Researcher: The target is a response regulatory domain-containing protein from Desulfobacteraceae. Its site mixes greasy side chains with charged ones, so how does a small helical binder cover the former without stranding the latter?

The target sequence: MCRSFLVVDDSKSMRSAIKRTILRAGFDDLKIFEAKDGKEALCLIESTPIDLIITDYNMPEMDGFEFITILKGKRDYKDIPVLLMTGEINEDKLEKFKNIGVNVHIKKDIKPEEIKPILSFTLNKFE

The starting minibinder: SSLEEEYRRYMEAMERQKKIVDILYPIMKKRIRSQPISEEEKEEALRELEGRYERFHRYVARLKRKKREEYEREKRRQ

Structure prediction before any mutation:
């Protein structure tokens, strides 16, 4: 079964970099959707099944915290796994996300070999 | 040495990934329980996920062993 991820970040170059990292980790059959902000992300989630969300928190219009807060309030989507992308550790922001049930973060510069175990688990693809 | 430092960074990264999956596993169980599917289908999906979680831990152990063997081989060349 084809799995679908959603990458949410206002930077097209960052979205492309994460997609390339996923591809280099060996997941070339994964469908990766993109959104430039939380509003676009919510619209896409309502029309497309999403199995994992990878999101930044600094975005225009609707930032990542507002986006996930709204998502967590929707019965059909509140349990979609969320990975927070961070460029630098900000304990105050991480604590805010922890309080709404997001306890997982990855670095924006994560390497293919580092993300591969998470993706293998999520996609049930152990090679 | 830089060889030892690279090895340590790899092992630390693997531990971080294990911690992430340990957090994701209960979230994914909760998602299955909230699906509009039969109880029998939920039980099957939960069993599959539990098996996947066990395979993940075996997979990570295999990756760490492979890296350790590579490290020992490269260290002998120095």
């Amino acid at each position: 079964m084809c799995r679908s991820f959603l990458v949410v970040d206002d930077s097209k170059s960052m979205r492309s970099a994460i997609k390339r990292t996923i591809l280099r980790a060996g997941f070339d059959d994964l469908k990766i959707f993109e959104a430039k902000d939380g509003k676009e992300a919510l619209c896409l989630i309502e029309s497309t099944p999403i199995d994992l969300i990878i999101t930044d928190y600094n975005m225009p219009e609707m930032d990542g915290f507002e986006f996930i807060t709204i998502l967590k309030g929707k019965r059909d989507y509140k349990d979609i796994p969320v990975l927070l992308m961070t460029g630098e550790i900000n304990e105050d922001k991480l604590e805010k996300f922890k309080n709404i049930g997001v306890n997982v973060h990855i670095k924006k510069d994560i390497k293919p070999e580092e993300i591969k175990p998470i993706l293998s688990f999520t996609l049930n693809k152990f090679e | 040495s830089s060889l030892e430092e690279e090895y340590r960074r790899y092992m630390e990264a693997m531990e971080r990934q294990k911690k992430i999956v340990d957090i994701l596993y209960p979230i994914m169980k909760k998602r299955i329980r909230s699906q509009p599917i039969s109880e029998e289908e939920k039980e099957e999906a939960l069993r599959e996920l539990e098996g996947r979680y066990e395979r993940f831990h075996r997979y990570v152990a295999r990756l760490k062993r492979k890296k350790r063997e590579e490290y020992e081989r490269e260290k002998r060349r120095q």

Modeller: We can ask that of each mutation in the binder, comparing against the reference, the best design so far. All structures and binding outcomes here are computed, and none is measured.

Researcher: The first trial makes R to Y at position 52 and Y to M at position 53. Both old residues touch target F121, and R52 hydrogen-bonds to the backbone of target F121 and T122. How does predicted affinity change?

Modeller: It falls sharply. The complex has no reliable placement, so new contacts are unknown and neither mutation can be singled out.

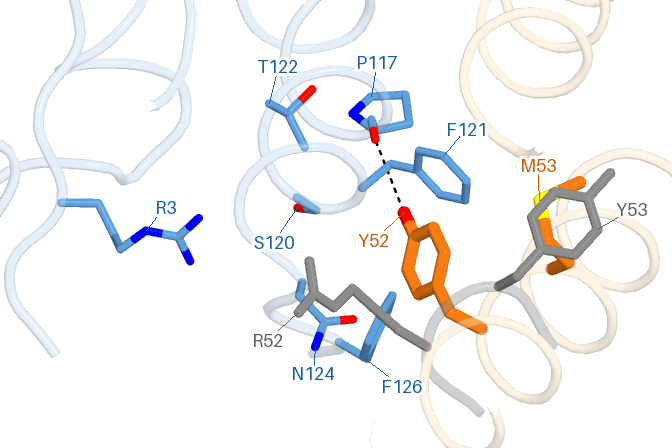
Mutations at binder positions 52 and 53 near target F121 and T122, with old side chains gray, new ones orange and target residues blue. The close-ups each come from a single predicted structure, whose polar contacts are dashed; a bond that most other predictions lack is treated as absent in the text.

Researcher: Take A to Q at position 13, which touches target E114, and V to E at position 21, which touches I118 and F121. Should this bind worse?

Modeller: Yes, far worse by prediction, and its placement is uncertain. Burying a charge against those hydrophobic residues is a plausible cause.

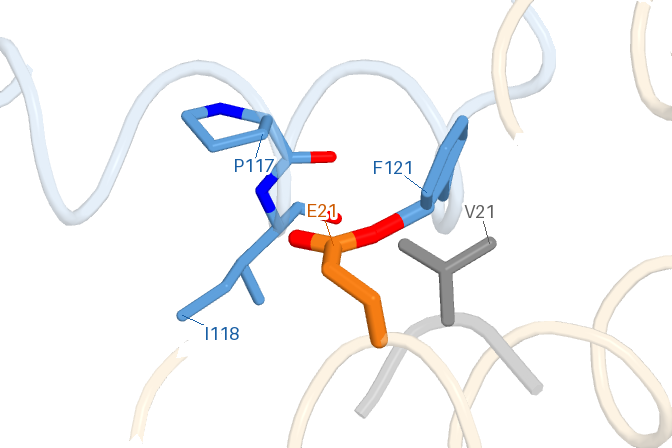
V to E at position 21, with target I118 and F121.

Researcher: Next, R to Q at position 31 and R to A at position 62. R31 salt-bridges target D51 and hydrogen-bonds to the I50 backbone; R62 grazes E127. Gain, loss or wash?

Modeller: A predicted loss, with no dependable geometry. Removing positive charge beside acidic residues may be responsible.

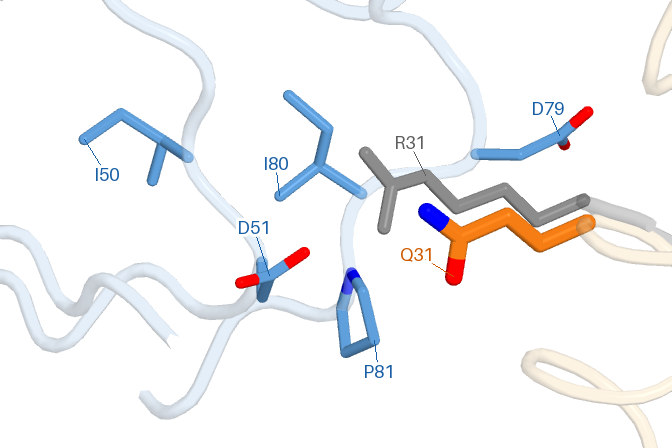
R to Q at position 31, with target I50 and D51.

Researcher: Is R to Y at position 52 alone, replacing that backbone-bonding arginine, tighter or looser?

Modeller: Looser in the prediction, again without a trustworthy placement. Tyrosine probably cannot reproduce arginine's hydrogen bonds. The earlier pair fares worse still, suggesting that binder Y53 contributes too.

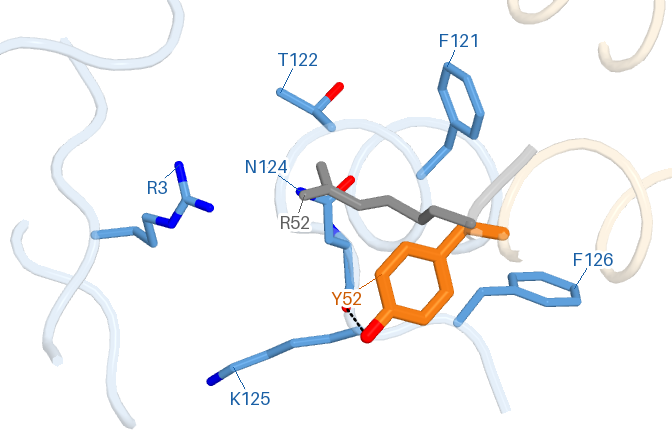
R to Y at position 52, with target F121, T122 and N124.

Researcher: Consider Y to H at position 53 and F to E at position 56. Both old rings touch target F121, and F56 also meets P117 and F126. True or false: this binds less tightly.

Modeller: True, much less tightly as modelled, with no settled position. Together they likely make the cover over a hydrophobic patch too polar.

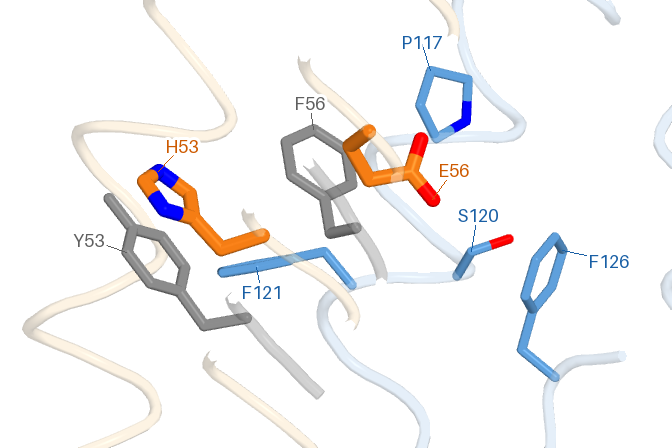
Mutations at positions 53 and 56, with target P117, F121 and F126.

Researcher: Binder L49 also rests against target F121. What does L to Y at position 49 do to affinity?

Modeller: It probably lowers it greatly. No reliable structure shows why, though the larger, hydroxyl-bearing ring may not fit.

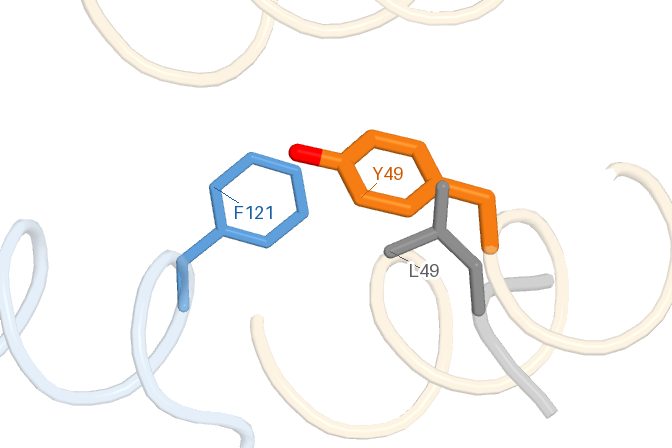
L to Y at position 49, with target F121.

Researcher: Pair that mutation with M to Q at position 28, another contact of target F121. Should we expect worse binding than the reference?

Modeller: Yes, far worse, with the arrangement unresolved. The tyrosine alone already does that, so we learn little about the glutamine.

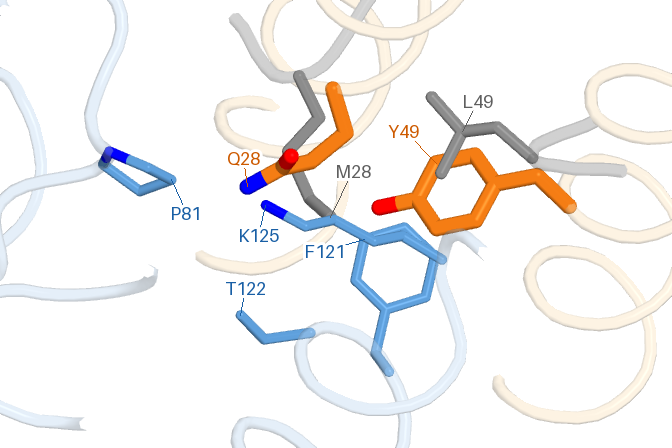
Mutations at positions 28 and 49, with target F121 and T122.

Researcher: I to V at position 27 shortens a side chain touching target P81. Gain, loss or wash?

Modeller: A predicted wash. Valine still reaches P81, so the extra carbon seems dispensable here. The starting design remains the reference.

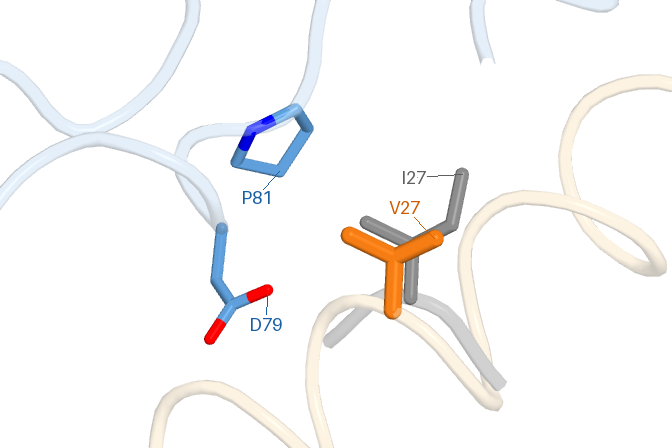
I to V at position 27, with target D79 and P81.

Researcher: Now K to R at position 30 and Q to R at position 35. K30 touches target D79 near the like-charged K78; Q35, in a loop, has no lasting contact. Tighter or looser?

Modeller: Tighter by prediction, and both carry forward. R30 salt-bridges D79, while R35 stays unengaged. The bridge is the likelier reason, though neither mutation is tested alone.

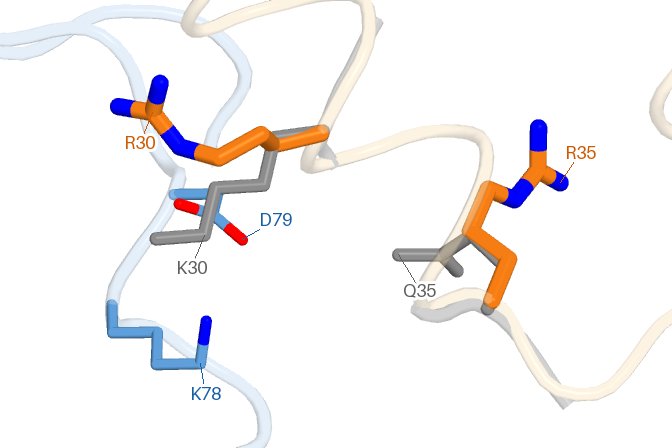
Mutations at positions 30 and 35, with target K78 and D79.

Researcher: Binder Q17 hydrogen-bonds to the backbone of target E114 and touches E114, P117 and I118. True or false: Q to S at position 17 weakens binding.

Modeller: False; predicted binding is much tighter, and this becomes the reference. Serine keeps the hydrogen bond, while binder Y10 now reaches target E113 and binder M14 regains P117. A smaller side chain may let the helix settle closer.

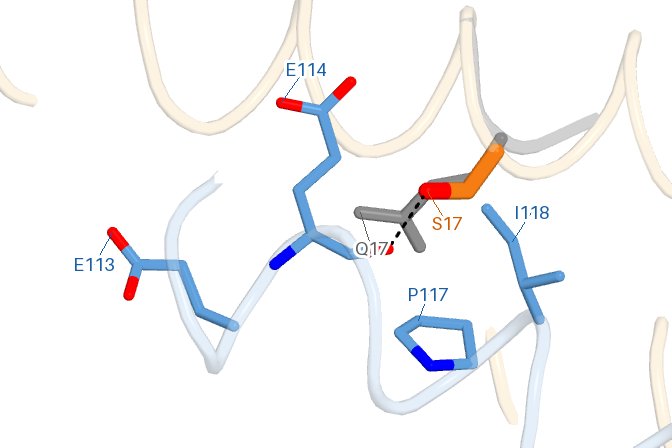
Q to S at position 17, with target E114, P117 and I118.

Researcher: How does affinity respond to A to N at position 13, beside target E114, plus R to Y at position 62, which brushes E127?

Modeller: It probably stays about the same, so neither is kept. N13 adds a hydrogen bond to the E114 backbone and Y62 finds no steady partner. Contacts lost elsewhere, with target I118 and P117, may offset the bond.

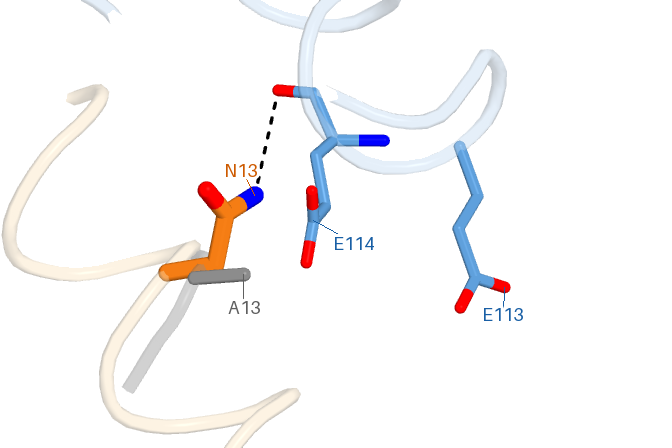
A to N at position 13, with target E113 and E114.

Researcher: Try A to L at position 13, again by target E114, and L to Q at position 63, which skims P117. Should that bind worse?

Modeller: Yes, far worse in the model. L13 still touches E114, Q63 disengages, and binder M14 and S17 lose target P117 and I118. Leucine may shift the helix, or glutamine may disturb the binder's own packing.

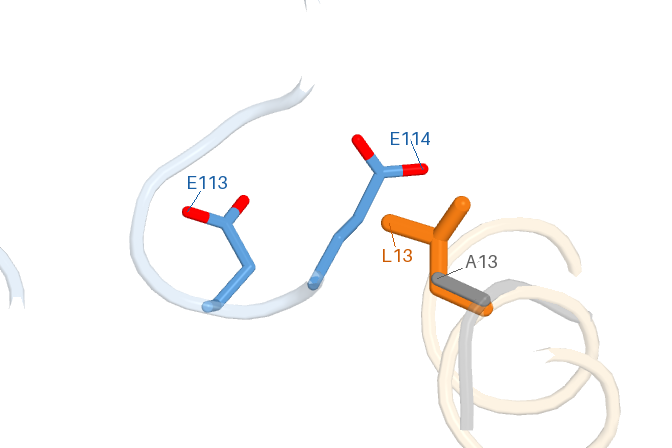
A to L at position 13, with target E113 and E114.

Researcher: Next come I to V at position 23, touching target N103 and V104, and L to F at position 24, touching L83. Gain, loss or wash?

Modeller: A predicted gain, and both join the reference. V23 keeps V104, while F24 spreads across target L52, P81, V82 and L83. The ring plausibly fills a hydrophobic hollow better, though the valine may share the credit.

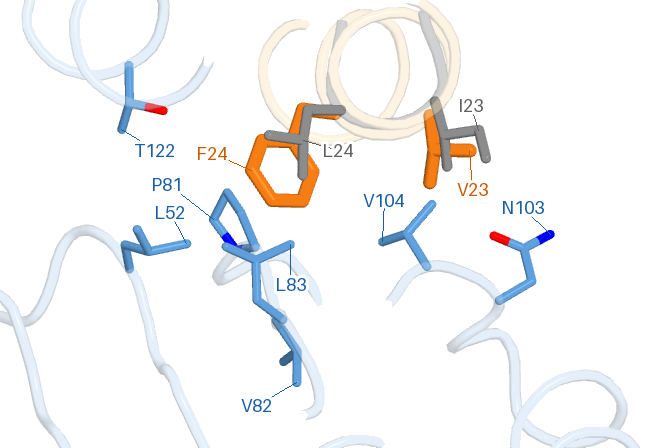
Mutations at positions 23 and 24, with target L52, P81, L83 and V104.

Researcher: Y to A at position 10 removes the ring lying against target E113. Tighter or looser?

Modeller: Looser, as computed. Alanine has no steady contact, and binder R9 and M14 lose contacts with target E114 and P117. The ring may steady this end of the helix.

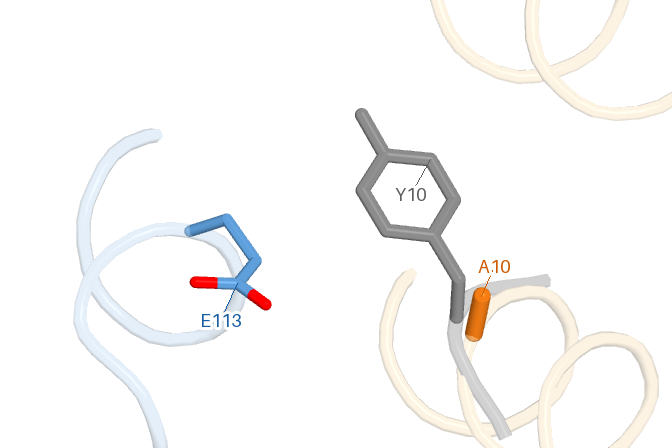
Y to A at position 10, with target E113.

Researcher: Take I to M at position 20, amid target L83, V104 and I118, and L to E at position 63, at the fringe of P117. True or false: binding weakens.

Modeller: True, and greatly, by prediction. M20 trades L83 for I106, and E63 engages nothing consistently. Both trials with a polar residue at 63 fare badly, hinting that leucine matters there, but neither isolates it.

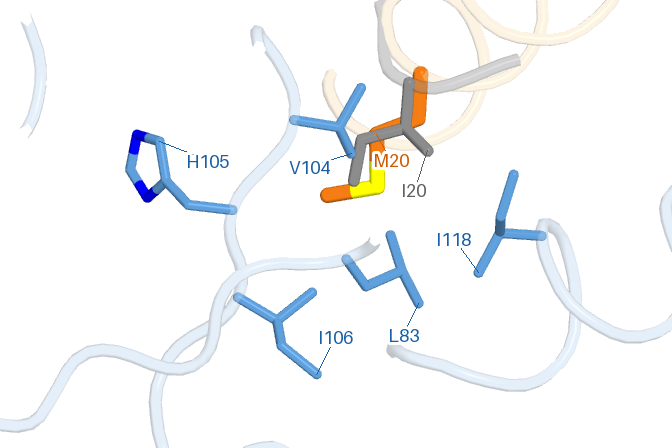
I to M at position 20, with target L83, V104, I106 and I118.

Researcher: What about R to E at position 9 and R to E at position 52? R9 now salt-bridges target D109 and E114, and R52 still bonds to the backbone of F121 and T122.

Modeller: Predicted affinity drops steeply. E9 loses its partners, probably repelled by those acids. E52 bonds to the target F126 backbone instead, being unable to donate hydrogen bonds as arginine does. Either could contribute.

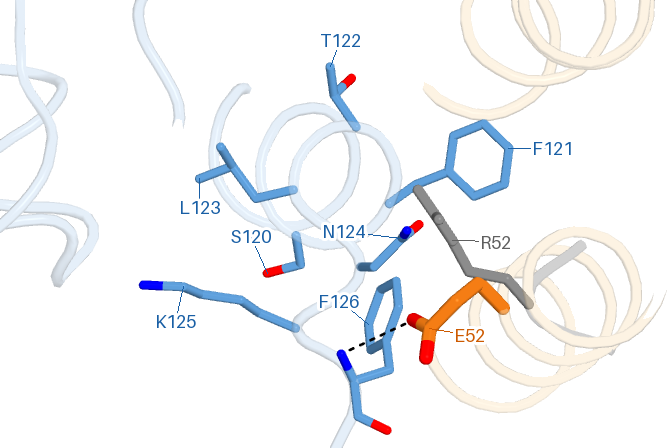
R to E at position 52, with target F121, T122 and F126.

Researcher: Should I to L at position 20, against target L83, V104 and I118, with I to V at position 27, against D79 and P81, bind worse?

Modeller: Yes, it is expected to. L20 keeps the same partners, while V27 loses P81. That valine is neutral in the starting design, which casts suspicion on leucine's shape, but the contacts do not settle it.

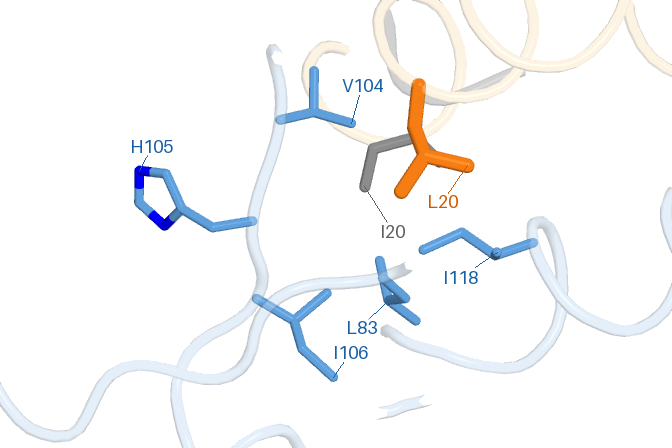
I to L at position 20, with target L83, V104 and I118.

Researcher: Now R to Y at position 16, which grazes target H105, and R to K at position 31, which bonds to the I50 backbone and touches D79 and I80. Gain, loss or wash?

Modeller: A predicted wash, so the reference stands. Y16 meets V104 and H105 and bonds to the H105 backbone, while K31 retains only faint contacts. The effects may cancel.

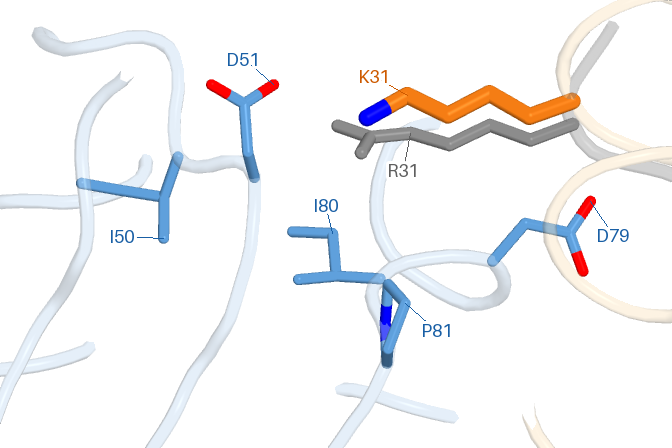
R to K at position 31, with target I50, D51 and D79.

Researcher: Consider R to Q at position 30, which salt-bridges target D79, and F to I at position 56, which touches P117, F121 and F126. Tighter or looser?

Modeller: Looser, the model suggests. Q30 touches D79 without the bridge, I56 gains S120 but loses F126, and binder R9 loses its bonds to target D109. Lost charge pairing and reduced aromatic cover could both matter.

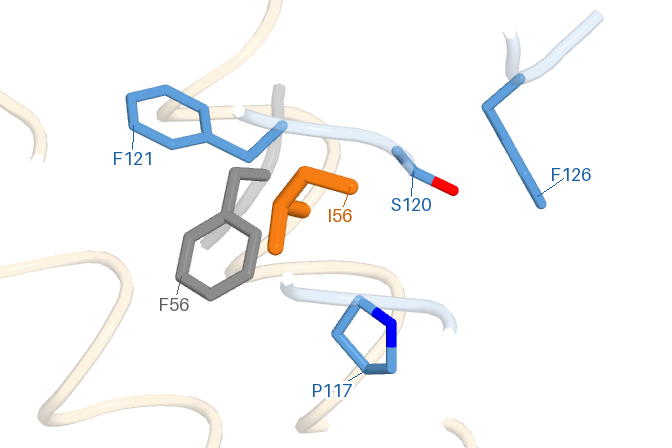
F to I at position 56, with target P117, S120, F121 and F126.

Researcher: Which design is best overall?

Modeller: The one carrying S17, V23, F24, R30 and R35, predicted to bind far better than the start.

Its sequence: SSLEEEYRRYMEAMERSKKIVDVFYPIMKRRIRSRPISEEEKEEALRELEGRYERFHRYVARLKRKKREEYEREKRRQ

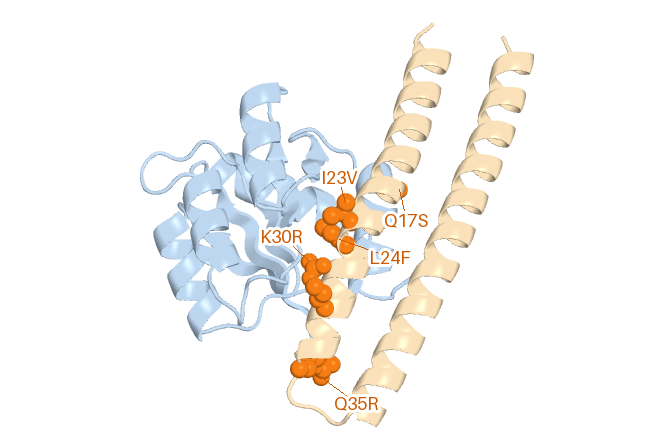
The final complex, with the target pale blue, the binder pale orange and mutated side chains as orange spheres.

Researcher: So what does this target want?

Modeller: The predictions favor hydrophobic cover around target F121 from binder V21, M28, L49, Y53 and F56, and around target L83 from binder I20 and F24. They favor small serine at 17 and tyrosine at 10. Arginines suit the edges: binder R9 by target D109 and E114, R30 by D79, and R31 and R52 at exposed backbone. They disfavor tyrosine at 49 or 52 and, less certainly because those mutations come in pairs, acids at 9, 21, 52 or 56, replacements for I20, and polar residues at 63.